The binder covers a largely hydrophobic surface of an SRPBCC family protein, where strands and helices present aromatic and aliphatic side chains, bordered by several lysines and arginines.

Target sequence: MKYTCEITIDLPRDRMVAILDNPENMKHWQRGLESYKQISGQPRQEGAQMELAYQMGKRHLVMVETLIKYNPPHELHTTYDTKGVHNIQKNYFKEVDANTSKWISESEFQFSSFGMKLMGWLMPGAFRKQSQKYLEDFKRFAETGESVAGQ

The starting design is an 82-residue minibinder with four helices: MAGEVEFWILPVLAMEVANLAKKHKGRAPRKGRRRAKRLLRRARKALKEDDWDKAEDIIDDLKDEIEKSELSEQDVDELMNE

The predicted pose of the binder on its target:
Amino acid sequence: MKYTCEITIDLPRDRMVAILDNPENMKHWQRGLESYKQISGQPRQEGAQMELAYQMGKRHLVMVETLIKYNPPHELHTTYDTKGVHNIQKNYFKEVDANTSKWISESEFQFSSFGMKLMGWLMPGAFRKQSQKYLEDFKRFAETGESVAGQ
Amino acid sequence: MAGEVEFWILPVLAMEVANLAKKHKGRAPRKGRRRAKRLLRRARKALKEDDWDKAEDIIDDLKDEIEKSELSEQDVDELMNE
Repeated sequence: MKYTCEITIDLPRDRMVAILDNPENMKHWQRGLESYKQISGQPRQEGAQMELAYQMGKRHLVMVETLIKYNPPHELHTTYDTKGVHNIQKNYFKEVDANTSKWISESEFQFSSFGMKLMGWLMPGAFRKQSQKYLEDFKRFAETGESVAGQ
Repeated sequence: MAGEVEFWILPVLAMEVANLAKKHKGRAPRKGRRRAKRLLRRARKALKEDDWDKAEDIIDDLKDEIEKSELSEQDVDELMNE
């Protein structure tokens, strides 16, 4: 499953990307994040891996982030792996003007074709809808400081 | 950086269902297929209502039914198309 979402953020590109690239900020725009830990390589090194732990209701989810391309402020690309689900996340950042930036998120989920069919039946349009919500949580944090932590 | 975590629960649950159904090849009994249909419909409703905890519980019940009645991927696929 492959899709693209975008959002406009009322900040200069360098500032928006600096907020995005700071792992201490993740708890403010990623619902349920409990911890992150470098497990391989160095921060901001291509090939480096980080373990992310989330609590989402009853379920505890652990995933591995792999840094694929580190080229701020232009692009940042990562992959995510948990329980046989693989996600390829390609992020591009554009200047709209001196005070406004655009985040273009290209995402691809890879798992079984039957699992994909079941998911599409259970929640049509789920991938794009949830990705857009995720971008909106970042926009709110980056522009206003409003945090999702403790919600 | 990371993908939407609340969303990640859904692909993970779908993979768990797929892995269980993959174990079975035949056609499940009619009673088991009817129970699975009700669980699928209830899970879909819970997700439409943004009730992720309820949806997760119902999908766990669906996993139990797949094991108990030996529902195959073909059985579940047919139920989704009814």

All structures and binding effects here are computed estimates that have not been tested by experiment. Each variant is made from the best design so far, called the reference, and compared with it. Mutated positions always belong to the binder.

## Positions 9 and 17

Helix 1 receives aspartate in place of Ile9, which touches target Met56 and Arg59, and isoleucine in place of Val17, which touches target Leu118. With these mutations, predicted affinity falls. Ile17 keeps its partner, but Asp9 loses target Arg59 despite their opposite charges. Lost hydrophobic packing at position 9 may be responsible, though neither mutation is tried alone.

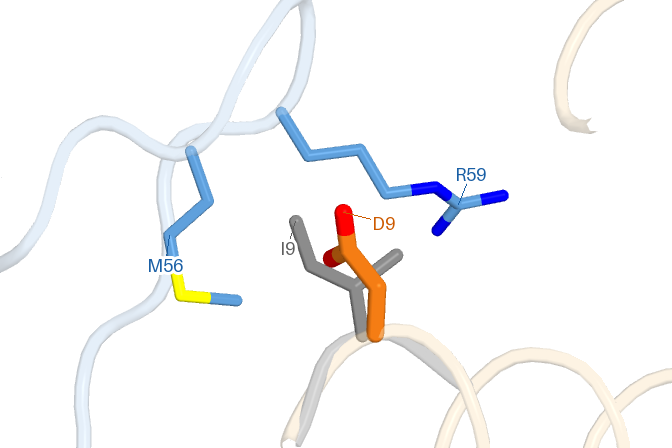
Aspartate in place of Ile9 beside target Met56 and Arg59, with the old side chain gray, the new one orange and target residues blue. Dashes in these pictures mark polar contacts in a single prediction; only those that persist from model to model count as bonds in the text.

## Positions 40 and 52

This variant has valine in place of Leu40 in helix 2 and glutamine in place of Trp52 in helix 3. The original residues rest on target Trp121 and Met123, respectively. The change greatly decreases modeled affinity. Val40 still reaches target Trp121, while Gln52 has no lasting partner. Both mutations remove nonpolar bulk, which probably leaves this hydrophobic patch less well covered.

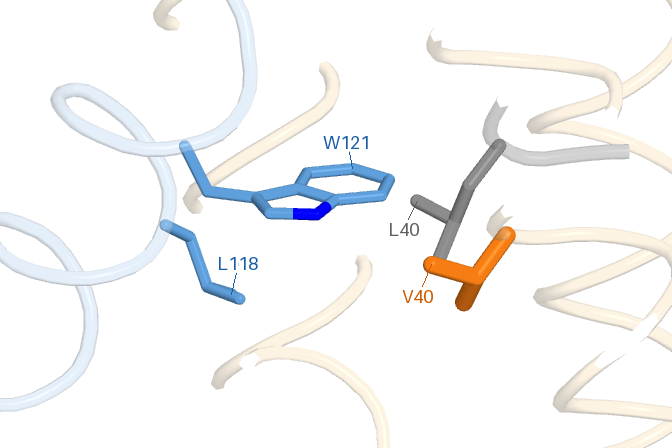
Valine in place of Leu40, with target Leu118 and Trp121.

## Positions 2 and 13

Glutamate goes in place of Ala2, whose backbone hydrogen-bonds to target Tyr80 and Tyr134, and phenylalanine in place of Leu13, which grazes target Arg59 from helix 1. The predicted consequence is weakened binding. Phe13 lies against target Arg59, but Glu2 makes no stable contact, and binder Met1 and Glu4 also lose contacts. Loosening of the N-terminal loop is the likely cost.

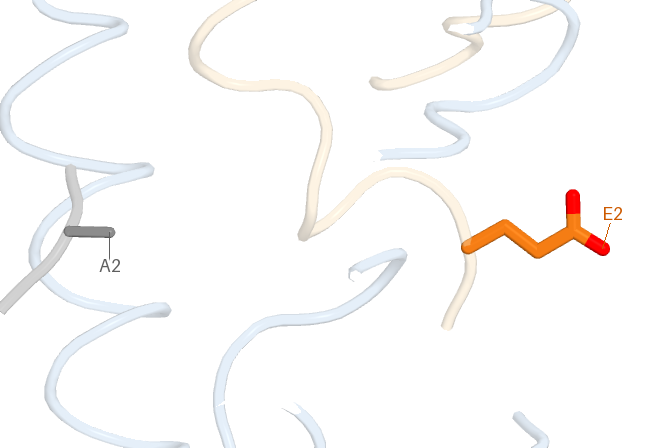
Glutamate in place of Ala2, with the old binder laid onto the new pose.

## Positions 12 and 17

Helix 1 takes aspartate in place of Val12, which contacts target Lys83, and threonine in place of Val17, which contacts target Leu118. Put simply, the binder is expected to stick far less tightly. Asp12 forms a salt bridge with target Arg59 and touches Leu61, while Thr17 stays on target Leu118. Stripping water from two newly polar side chains may cost more than the bridge returns.

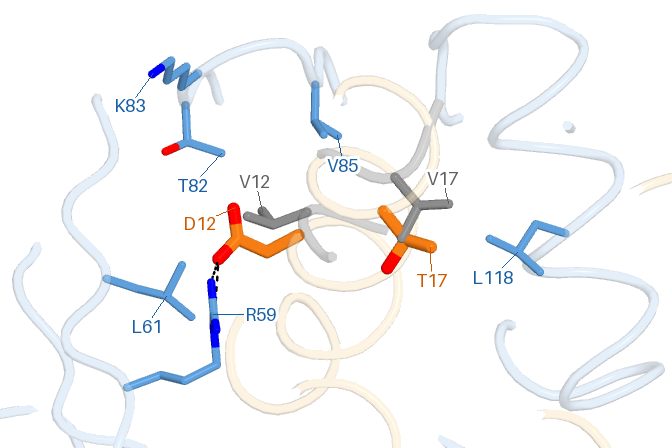
Aspartate in place of Val12 and threonine in place of Val17, with target Arg59, Leu61, Lys83 and Leu118.

## Positions 14 and 77

The mutations are serine in place of Ala14, a helix 1 residue against target Gly115, and alanine in place of Asp77, which pairs with target Lys117 from helix 4. The variant roughly matches the reference in predicted binding and is not kept. Ser14 touches target Gly115 and Met119, and Ala77 only brushes target Phe114. The lost salt bridge appears dispensable.

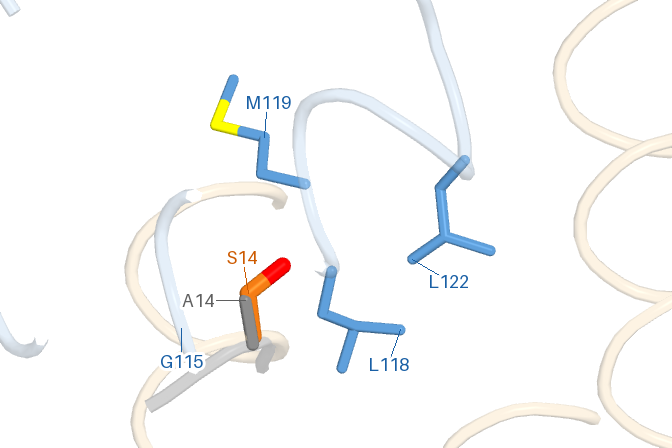
Serine in place of Ala14, with target Gly115, Leu118, Met119 and Leu122.

## Positions 14 and 44

Valine goes in place of Ala14, next to target Gly115, and lysine in place of Arg44 in helix 2. The arginine lies against target Trp121 and Leu122 and hydrogen-bonds to the Trp121 backbone. As for modeled binding, it is much like that of the reference. Lys44 reproduces those contacts, as suits another long, positive side chain. Val14 reaches target Leu118, Met119 and Leu122, but binder Phe7 and Leu10 lose target Met119, perhaps cancelling the gain.

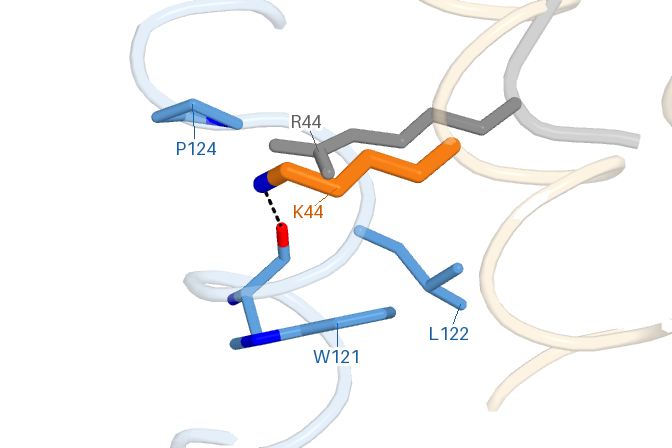
Lysine in place of Arg44, with target Trp121, Leu122 and Pro124.

## Position 15

Helix 1 receives asparagine in place of Met15, which sits against target Val85, Phe111 and Ser112. Through this single mutation, predicted affinity rises, and the variant becomes the reference. Asn15 still touches target Val85 and Phe111 and hydrogen-bonds to both the backbone and side chain of Ser112. Its short amide seems to suit the polar groups of this target loop, which methionine could only lean on.

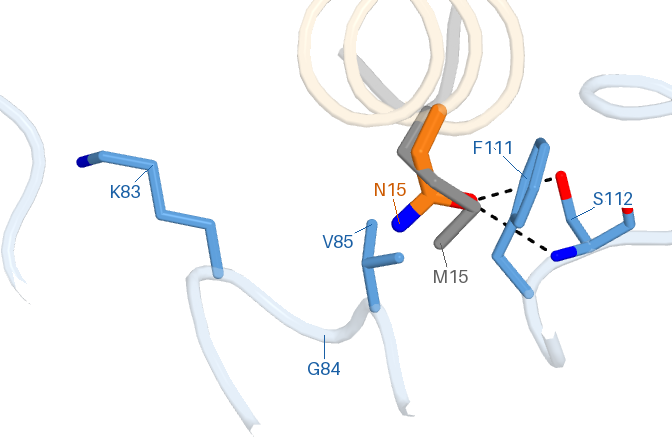
Asparagine in place of Met15, with target Val85, Phe111 and Ser112.

## Positions 7 and 60

This variant has tyrosine in place of Phe7, nestled among target Phe109, Met119, Ala126, Phe127 and Gln130, and glutamate in place of Asp60, which pairs with target Arg59 from helix 3. The change leaves computed affinity about the same. Glu60 preserves the salt bridge, while Tyr7 retains only target Phe109 and Gln130. The contacts do not explain why this loss is tolerated.

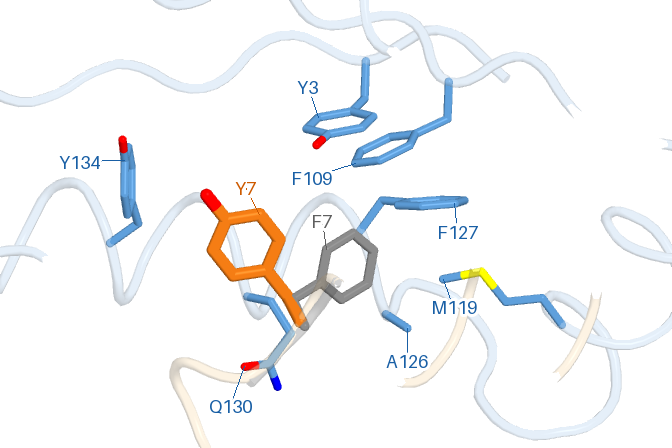
Tyrosine in place of Phe7, with target Phe109, Met119, Phe127 and Gln130.

## Positions 4 and 44

Proline goes in place of Glu4, a loop residue that touches target Gln130 and Tyr134 and hydrogen-bonds to Ser131. With it comes lysine in place of Arg44, on target Trp121 and Leu122. The predicted result is preserved binding. Pro4 keeps target Gln130 and Tyr134 but gives up the hydrogen bonds, suggesting that they contribute little. Lys44 again makes the same contacts as arginine.

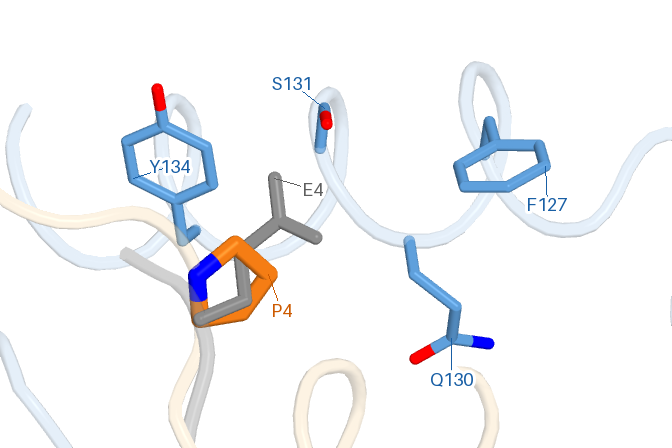
Proline in place of Glu4, with target Gln130, Ser131 and Tyr134.

## Positions 73 and 80

Helix 4 takes leucine in place of Glu73, which touches target Phe114, and aspartate in place of Met80, which spans target Phe114, Leu118 and Trp121. In short, the modeled binder holds on much less tightly. Leu73 stays on target Phe114, but Asp80 touches only Trp121, and binder residues 44 and 80 both lose their hydrogen bonds to that tryptophan. A short, charged side chain is probably a poor cover for this nonpolar patch.

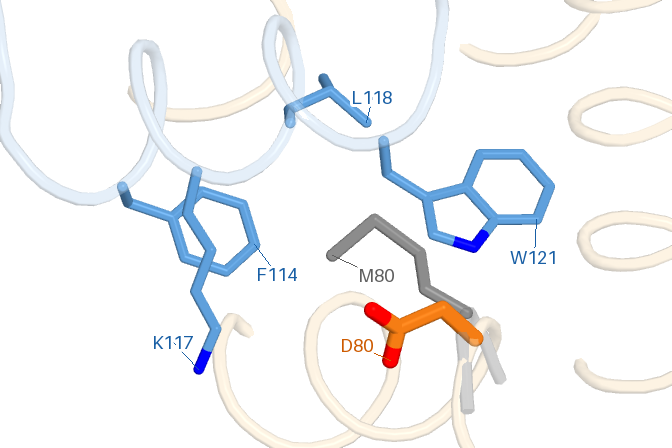
Aspartate in place of Met80, with target Phe114, Lys117, Leu118 and Trp121.

## Positions 52 and 63

Helix 3 receives arginine in place of Trp52, which rests on target Met123, and tryptophan in place of Lys63, which lies near the like-charged target Arg59. This variant is predicted to be about level with the reference. Arg52 approaches target Lys133, and Trp63 finds no steady partner, so one possible repulsion replaces another. Since Trp52 can be spared here, the earlier large loss may reflect valine at position 40, or glutamine specifically at 52.

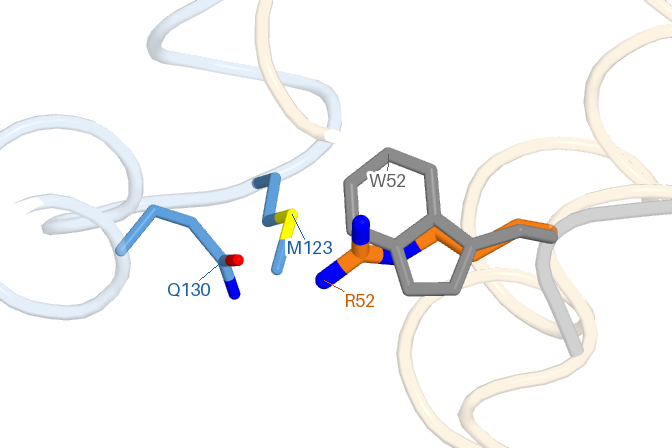
Arginine in place of Trp52, with target Met123 and Gln130.

## Position 63

The only mutation is arginine in place of Lys63, close to target Arg59. In the model, this variant binds about as well as the reference. Arg63 keeps a positive charge beside that arginine, which probably explains the similarity. Binder Glu16 loses its salt bridge to the same target residue at no evident cost.

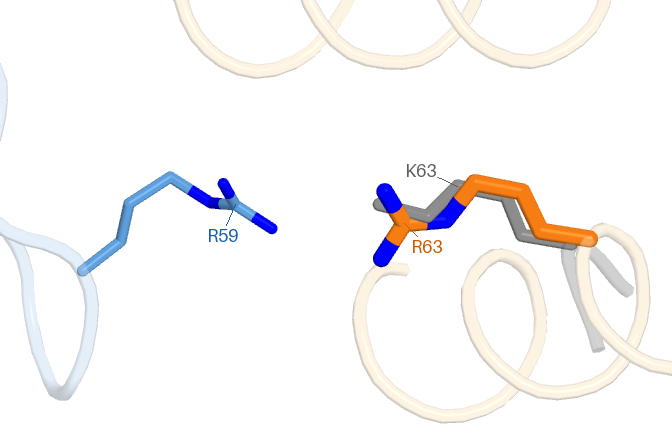
Arginine in place of Lys63, with target Arg59.

## Positions 3 and 56

Valine goes in place of Gly3, a loop residue that only skims target Gln30, Tyr54, Tyr80 and Tyr134, and phenylalanine in place of Glu56, which pairs with target Arg59 from helix 3. With both mutations, predicted affinity rises, and they join Asn15 in the reference. Val3 settles against target Phe109, Gln130 and Ser131, while binder Met1 moves onto target Tyr54, Met63 and Tyr80. Phe56 lies against target Arg59 and makes a backbone hydrogen bond to it. Better packing at either site could account for the gain.

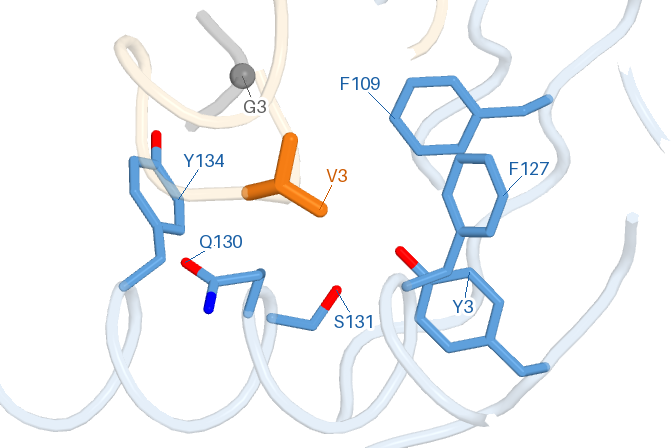
Valine in place of Gly3, with target Phe109, Gln130 and Ser131 and the old binder laid onto the new pose.

## Position 4

This variant has aspartate in place of Glu4. In the current reference, the glutamate pairs with target Arg31, touches Lys133, hydrogen-bonds to the Tyr134 backbone and sits near Asp137. The change does not appreciably alter computed affinity. The shorter Asp4 keeps only its proximity to the like-charged target Asp137, again suggesting that polar contacts from this position matter little.

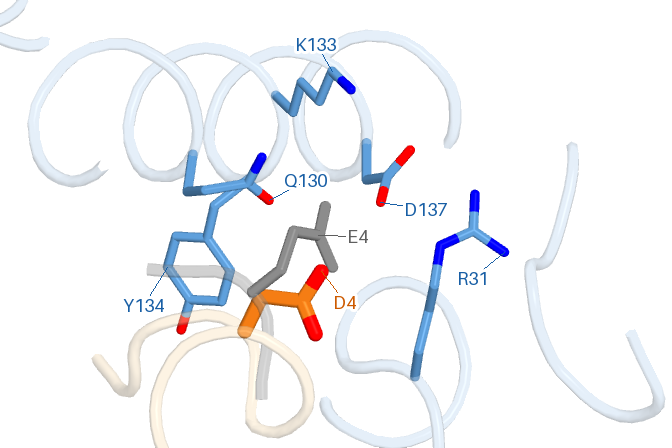
Aspartate in place of Glu4, with target Arg31, Lys133, Tyr134 and Asp137.

## Positions 6 and 11

Helix 1 takes arginine in place of Glu6, which touches target Met56, and isoleucine in place of Pro11, which touches target Phe111 and Met119. The predicted consequence is strengthened binding, and both mutations are carried forward. Ile11 keeps the proline's partners and adds target Val85, Phe109 and Phe127. Arg6 stays on target Met56 but approaches the positive Arg31. Isoleucine is therefore the likelier contributor, filling a hydrophobic pocket and restoring a backbone NH to the helix, although it is not tried alone.

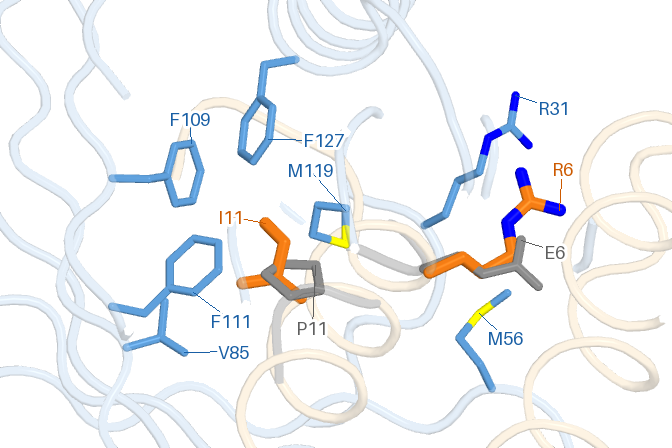
Isoleucine in place of Pro11 and arginine in place of Glu6, with target Arg31, Met56, Val85, Phe109, Phe111, Met119 and Phe127.

## Positions 11 and 44

Aspartate goes in place of Ile11, within that pocket, and leucine in place of Arg44, on target Trp121 and Leu122. Simply put, the binder is predicted to stick far less tightly. Its pose shifts: Asp11 hydrogen-bonds to target Ser112 but loses Phe109, Met119 and Phe127, and Leu44 retains only target Trp121. A charge in the hydrophobic pocket is the probable cause, though the mutation at 44 may contribute.

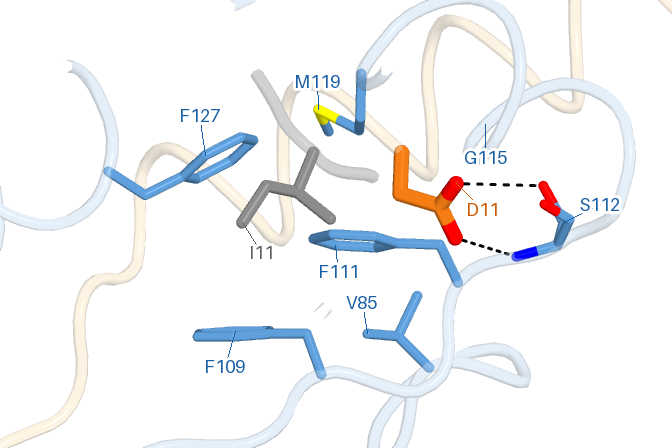
Aspartate in place of Ile11, with target Val85, Phe109, Phe111, Ser112, Met119 and Phe127.

## The resulting design

The best design has valine in place of Gly3, arginine in place of Glu6, isoleucine in place of Pro11, asparagine in place of Met15 and phenylalanine in place of Glu56. It is predicted to bind far better than the starting design, and its interface is modeled with confidence.

Final sequence: MAVEVRFWILIVLANEVANLAKKHKGRAPRKGRRRAKRLLRRARKALKEDDWDKAFDIIDDLKDEIEKSELSEQDVDELMNE

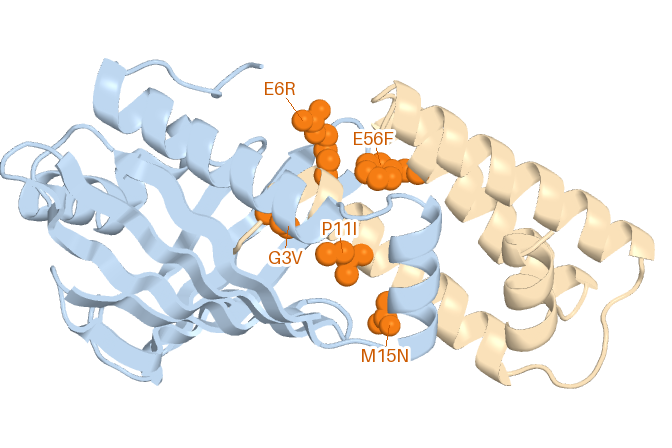
The final complex, with the target pale blue, the binder pale orange and side chains that differ from the start as orange spheres.

## What the target wants

The predictions favor a hydrophobic face on helix 1, with binder Phe7, Trp8, Leu10 and Ile11 covering the area around target Val85, Phe109, Phe111, Met119 and Phe127. Trp8 and Leu10 are never varied, so their importance is inferred from contacts. At position 15, they favor a small amide that hydrogen-bonds to target Ser112, the only gain traced to a single mutation. Valine at 3 and phenylalanine at 56 are favored as a pair. Around target Phe114, Leu118 and Trp121, long side chains appear preferable: leucine at binder position 40, arginine or lysine at 44, and methionine at 80.

Positions 4, 14, 63 and 77 tolerate the replacements tried. The models argue against glutamate at 2 and aspartate at 9, 11, 12 or 80, though each comes with a second mutation. Above all, they disfavor trading hydrophobic packing for a carboxylate, even one that gains a salt bridge or hydrogen bond.